Client: The target is a bacterial toxin with this sequence: MTKQMINYVTVPEFDKDFKTLSKKFRTLEKDFGHMKKYTIETFYEKGVPTTAFVPIEGFCGENYTSNKMRKFSCQSLKGRGSASGIRVIFIWEEETRKITFIEIYFKADQANENKERLQKFIKENFG

The starting nanobody is: EVQLVESGGGLVQAGDSLRLSCTASGRTFLFDRMAWFRQAPGKEREFVSVIDRTDGSTDYADSVRGRFSISADSAKNTVYLQMNSLKPEDTAVYYCAVSSYSGVSLGTSPSQYGHWGQGTQVTVSS

This is the structural model for those sequences.
Amino acid sequence: MTKQMINYVTVPEFDKDFKTLSKKFRTLEKDFGHMKKYTIETFYEKGVPTTAFVPIEGFCGENYTSNKMRKFSCQSLKGRGSASGIRVIFIWEEETRKITFIEIYFKADQANENKERLQKFIKENFG
Amino acid sequence: EVQLVESGGGLVQAGDSLRLSCTASGRTFLFDRMAWFRQAPGKEREFVSVIDRTDGSTDYADSVRGRFSISADSAKNTVYLQMNSLKPEDTAVYYCAVSSYSGVSLGTSPSQYGHWGQGTQVTVSS
Repeated sequence: MTKQMINYVTVPEFDKDFKTLSKKFRTLEKDFGHMKKYTIETFYEKGVPTTAFVPIEGFCGENYTSNKMRKFSCQSLKGRGSASGIRVIFIWEEETRKITFIEIYFKADQANENKERLQKFIKENFG
Repeated sequence: EVQLVESGGGLVQAGDSLRLSCTASGRTFLFDRMAWFRQAPGKEREFVSVIDRTDGSTDYADSVRGRFSISADSAKNTVYLQMNSLKPEDTAVYYCAVSSYSGVSLGTSPSQYGHWGQGTQVTVSS
């Protein structure tokens, strides 16, 4: 396992979210790849500060941080730039350098993240 | 689940060209790196080429550099390996692989790839 690389995984519910949103936003897969490379990896690999995501209070522990991304550029939502309304919830695990994607949603459809989903994952994996 | 299907292998003569294809399905949004590896009888699986489909960057094993070319069609979740000026030493089973790892360096070790196709045989006769 390479120390500098990030391992990306998802929960099954995220996969459903992504499939549903991809029907509405046809560029989503490409935009998601760009977000991983130019936001997530820029922060965790290169140490470049970002305001695109912030920790979620109450959902962090010694070796993991839950994050909410609010600045996600979606080409299908032209004219909005990073204020697209797409939200991504993910957990960073420091020791294993793993990112688990928990939820992706469009703010107009859902005001806030599903904290039960996040709580369930944390309980099952970090105890 | 993730599935990888290779095609395009066959028997050719030294100096010929061959084009391999690999199509990925299932959870493709998670994998930005697609690679080719090969394994000759009695040898360990070795790196051939990789592409990061987000920025188009590529890398090649020295033994194939200048002869092989990797490309991707992201709309079809397909990667191609164009193999020119084939030599008998290119004879191997060629495997497609994808990785959910990413970072500043392209991954050239088999251990960095979590999903593999079943392989396609390439045989180059003299």

Consultant: Every structure and binding effect here is a computed estimate that experiments would have to confirm.

Client: Numbering the nanobody sequentially, what does T28->Y/F29->L/T54->S/Y101->F do across its three CDRs?

Consultant: Predicted affinity falls sharply, and no reliable binding mode emerges. In the parent sequence, binder T28 hydrogen-bonds to toxin E29, while binder F29 nestles among toxin T10, F14, D15, F18, E29 and F32. Binder T54 lies against toxin H34 and K37, and binder Y101 against toxin M5 and N7. Leucine may fill the aromatic site poorly, but any of the four substitutions could be responsible.

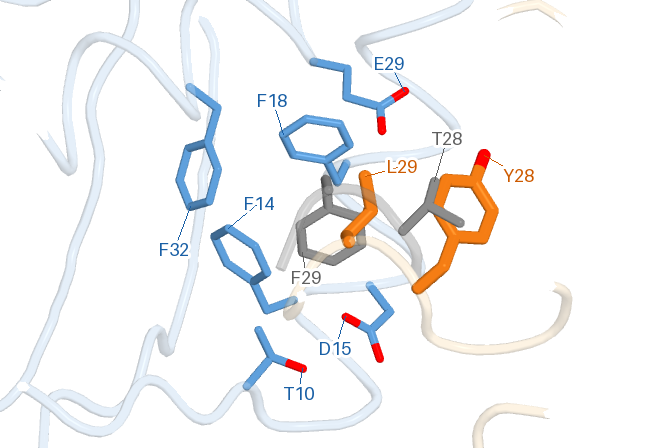
Binder F29->L and T28->Y near toxin F14, F18 and E29, with old side chains gray, new ones orange and toxin residues blue. In every panel, a dashed line is a polar contact in that particular model; the description keeps to bonds found in a majority of the models.

Client: What about F29->H alone, in CDR1?

Consultant: It is predicted to be neutral. Histidine keeps the contacts with toxin F14, D15, F18 and E29 and adds a hydrogen bond to D15. It loses toxin T10 and F32, and binder L30 loses its contacts with toxin Y8 and K36. The polar gain may offset those losses. The parent sequence stays.

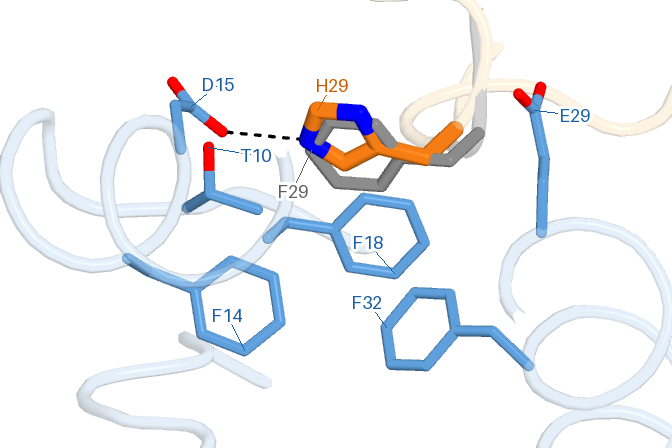
Binder F29->H with toxin F14, D15, F18 and E29.

Client: And S100->V/S102->W in CDR3?

Consultant: This mutant underperforms badly in silico, with no dependable placement on the toxin. Both binder serines pair backbone to backbone with the toxin, S100 with Y8 and S102 with I6. They also hydrogen-bond to toxin N7 and E41, respectively. Losing the hydroxyls or adding bulk could disturb this close pairing.

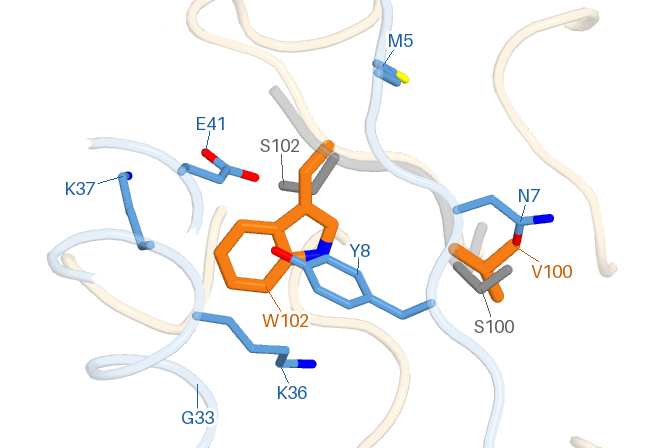
Binder S100->V and S102->W beside toxin N7, Y8 and E41.

Client: How does T28->V/F31->P fare in CDR1?

Consultant: It is predicted to be strongly deleterious, and its bound structure is uncertain. Valine has threonine's shape but lacks the hydroxyl to bond with toxin E29. Binder F31 only grazes toxin K36, though proline there could distort the loop. The two effects cannot be separated.

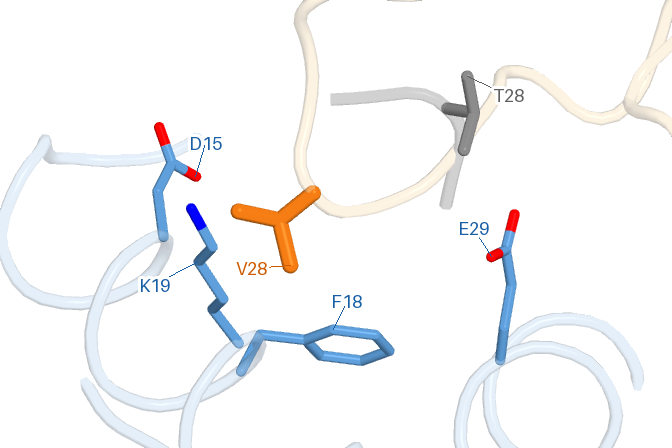
Binder T28->V overlaid on the parent's pose, near toxin D15, F18, K19 and E29.

Client: What happens with F29->K/R53->K, in CDR1 and CDR2?

Consultant: Predicted affinity drops steeply, leaving no trustworthy complex to inspect. Lysine replaces the binder ring that lies against toxin F14, F18 and F32 with a flexible, charged chain, plausibly a poor match. Binder R53 makes only marginal contact with toxin E29, but its substitution may contribute.

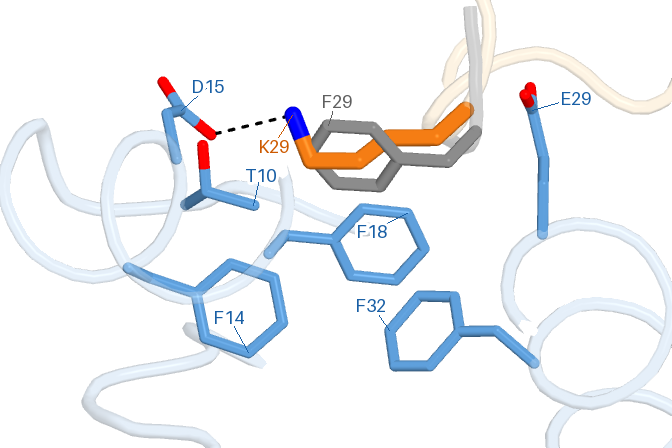
Binder F29->K among toxin F14, D15, F18 and F32.

Client: And F31->L by itself, in CDR1?

Consultant: It is predicted to destabilize the complex severely, and no clear docking arrangement remains. The slight contact between binder F31 and toxin K36 does not explain that. Perhaps the ring supports the shape of CDR1.

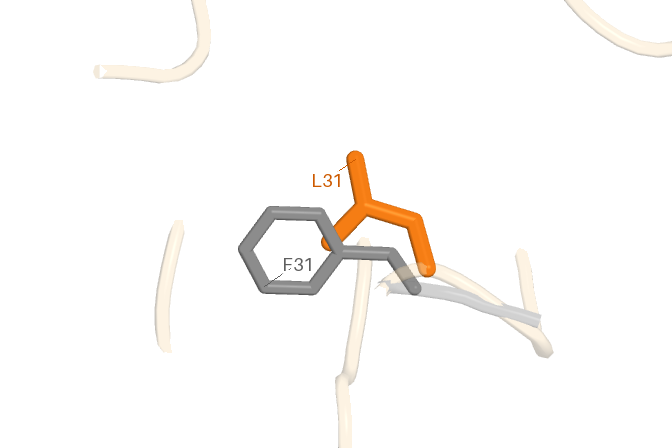
Binder F31->L, with no toxin residue close enough to be drawn.

Client: What about D55->S/S100->N/Y101->T/S102->Y, across CDR2 and CDR3?

Consultant: The mutant underperforms in silico. Binder S55 still touches toxin K37 but cannot form the salt bridge. Binder N100 preserves the bonds to toxin N7 and Y8, while T101 keeps toxin M5 and loses N7. Binder Y102 retains the backbone pairing and rests against toxin Y8 and E41, without the hydrogen bond to E41. The lost charge pair and smaller residue at 101 are plausible costs, though neither is isolated.

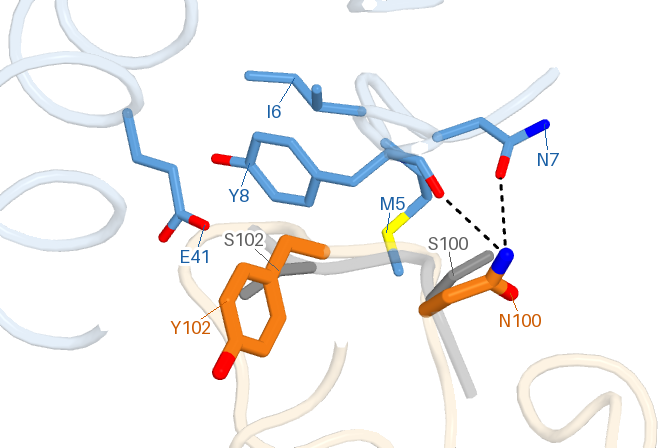
Binder S100->N and S102->Y with toxin I6, N7, Y8 and E41.

Client: How does F29->W/D55->K do, in CDR1 and CDR2?

Consultant: Predicted affinity rises, and this becomes the parent sequence. Binder W29 lies along toxin D15, F18, K19 and E29, giving up T10, F14 and F32. It hydrogen-bonds to D15, as histidine did, but offers a broader ring. Binder K55 touches toxin K37 without a salt bridge. Elsewhere in the binder, R33 gains contact with toxin M5, and L30 loses toxin Y8 and K36. Tryptophan seems the likelier source of the gain, though this pair alone cannot establish that.

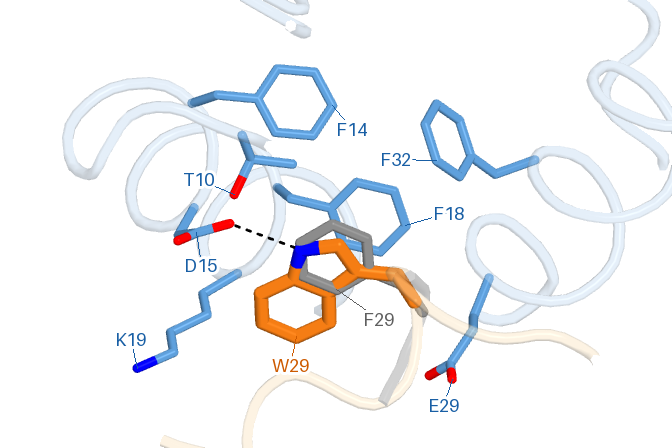
Binder F29->W with toxin D15, F18, K19 and E29.

Client: What does Y101->W do in CDR3?

Consultant: Predicted affinity is essentially unchanged. The larger ring adds toxin I6 to its contacts with M5 and N7, while binder R33 loses toxin M5. That may be an even trade, and the substitution is not carried forward.

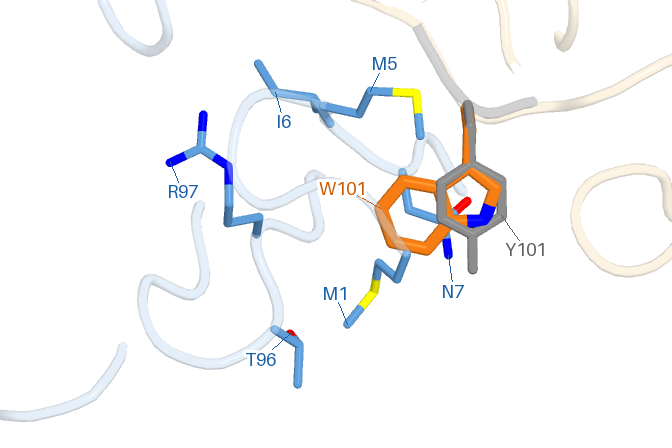
Binder Y101->W beside toxin M5, I6 and N7.

Client: And T28->S/L30->Y in CDR1?

Consultant: The pair is predicted to be highly deleterious, with no well-defined complex. Serine could in principle keep binder T28's hydrogen bond to toxin E29. Binder L30 sits against toxin V9, where tyrosine might crowd the strand, but either substitution could be at fault.

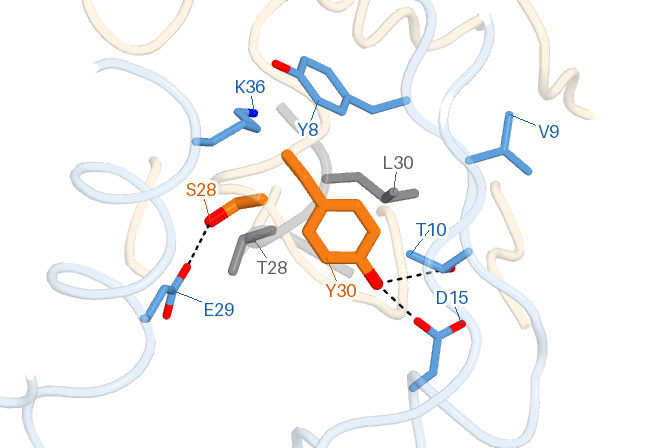
Binder T28->S and L30->Y near toxin V9, T10 and E29.

Client: What about K55->D, back to the original CDR2 residue?

Consultant: It is predicted to stabilize the complex, and it becomes the parent sequence. Aspartate restores the salt bridge to toxin K37, which should suit that positive patch better than another lysine. Binder S102 shifts its hydrogen bonding from toxin E41 to E45 and the I6 backbone, while binder V104 loses its bond to E45. This design differs from the start only by F29->W, so tryptophan is favored on its own too.

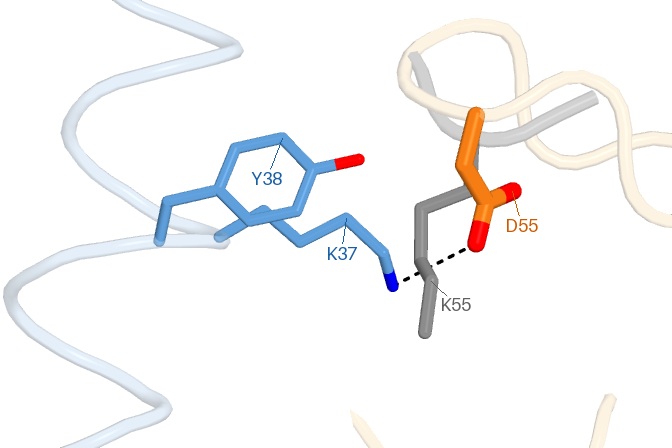
Binder K55->D beside toxin K37 and Y38.

Client: How does T28->S/S100->R fare, in CDR1 and CDR3?

Consultant: Predicted affinity falls a long way, and the nanobody finds no convincing position. Arginine may be too long where binder S100 bonds to toxin N7 and Y8. However, both mutants containing T28->S fare poorly, so a cost at the binder's contact with toxin E29 is also possible.

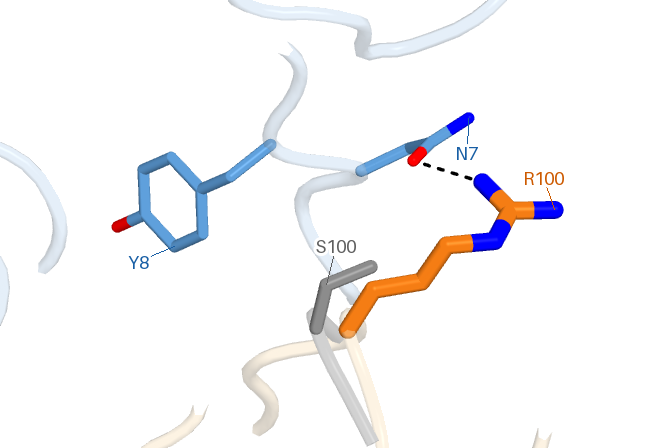
Binder S100->R next to toxin N7 and Y8.

Client: And D32->Y/D52->E, in CDR1 and CDR2?

Consultant: This mutant trails the parent sequence by a wide margin in silico, and its binding mode is unresolved. Binder D32 and D52 form salt bridges with toxin K36 and K37, respectively. Tyrosine removes one charge, and glutamate extends the other's reach. Either could spoil the fit to these lysines.

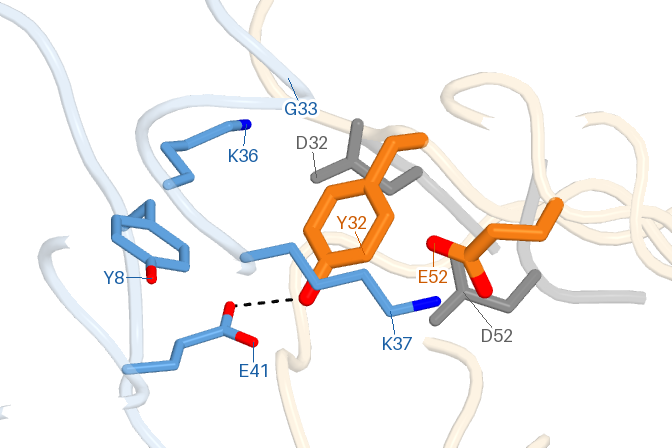
Binder D32->Y and D52->E near toxin K36, K37 and E41.

Client: What happens with L30->A/Y101->W, in CDR1 and CDR3?

Consultant: The mutant outperforms in silico and becomes the parent sequence. Binder A30 gives up toxin V9 and has no persistent contact, while binder W101 spreads over toxin M1, M5, I6 and N7. Binder S102 and V104 regain hydrogen bonds to toxin E41 and E45, respectively, though binder D55 loses its salt bridge. Y101->W was neutral alone in an earlier parent, so the gain may depend on alanine, the combination or the restored D55.

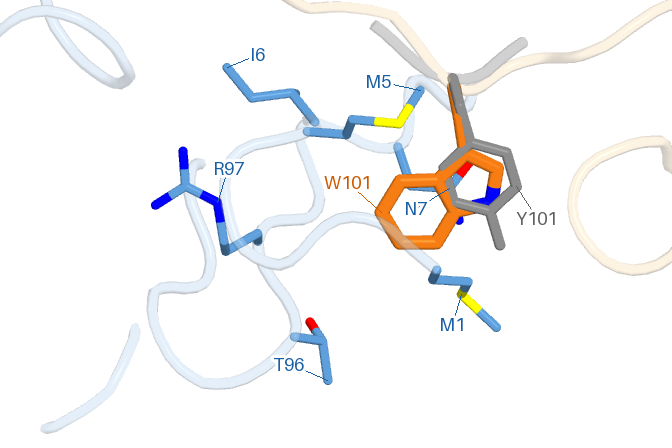
Binder Y101->W with toxin M1, M5, I6 and N7.

Client: What about T54->S/S100->T/G103->N/G107->L, across CDR2 and CDR3?

Consultant: The set is predicted to be beneficial and is carried forward. Binder S54 lies against toxin G33 and bonds through its backbone to H34, while binder T100 keeps the bonds to toxin N7 and Y8. The glycines had little contact, but binder N103 now hydrogen-bonds to the toxin Q4 backbone and L107 meets toxin M5.

Salt bridges form between binder R33 and toxin E41, and between binder D55 and toxin K37, while the one between binder R53 and toxin E29 is lost. Wider coverage of the toxin's N-terminus may help, but no single substitution can take the credit.

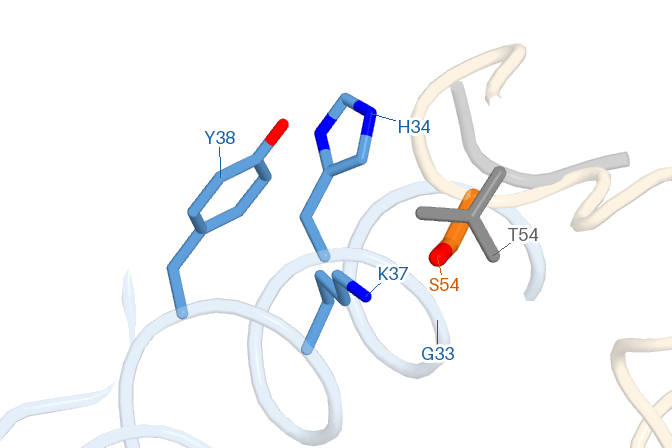
Binder T54->S near toxin G33, H34 and K37.

Client: Which design is best overall?

Consultant: That last mutant, which carries F29->W/L30->A/T54->S/S100->T/Y101->W/G103->N/G107->L. Its predicted affinity is far above the starting design's, and its interface is modelled with confidence.

Its sequence is: EVQLVESGGGLVQAGDSLRLSCTASGRTWAFDRMAWFRQAPGKEREFVSVIDRSDGSTDYADSVRGRFSISADSAKNTVYLQMNSLKPEDTAVYYCAVSTWSNVSLLTSPSQYGHWGQGTQVTVSS

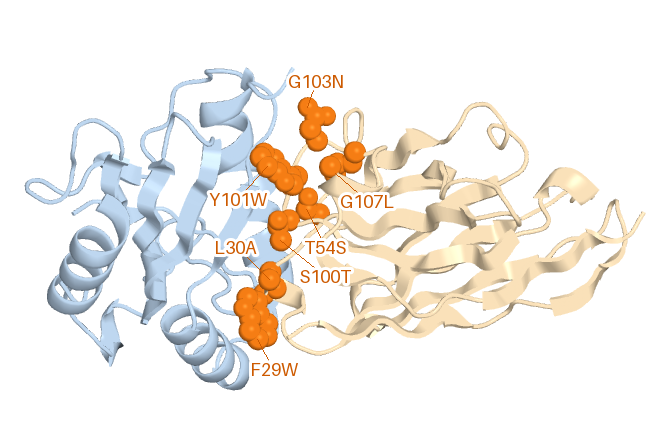
The whole final complex, with the toxin pale blue, the binder pale orange and side chains that differ from the start as orange spheres.

Client: So what does this toxin want from a binder?

Consultant: In CDR1, the predictions favor a broad aromatic at 29, ideally tryptophan, which covers toxin F18 and K19 and hydrogen-bonds to D15. Beside it, binder R27 pairs with toxin D15 and T28 bonds to toxin E29. Binder position 30 can be small. Facing toxin K36 and K37, they favor aspartates at binder 32, 52 and 55, with the clearest evidence at 55.

In CDR3, they favor small polar residues at 100 and 102, where the backbone pairs with toxin Y8 and I6. The best design surrounds toxin M5 with binder W101, L106 and L107, and reaches toxin Q4 with N103.

The predictions argue against lysine at binder 55 and against leucine at 31, despite F31's minimal contact. Replacing T28, putting a non-aromatic residue at 29, or adding much bulk at 30, 100 or 102 also looks risky, though that evidence comes only from combined substitutions.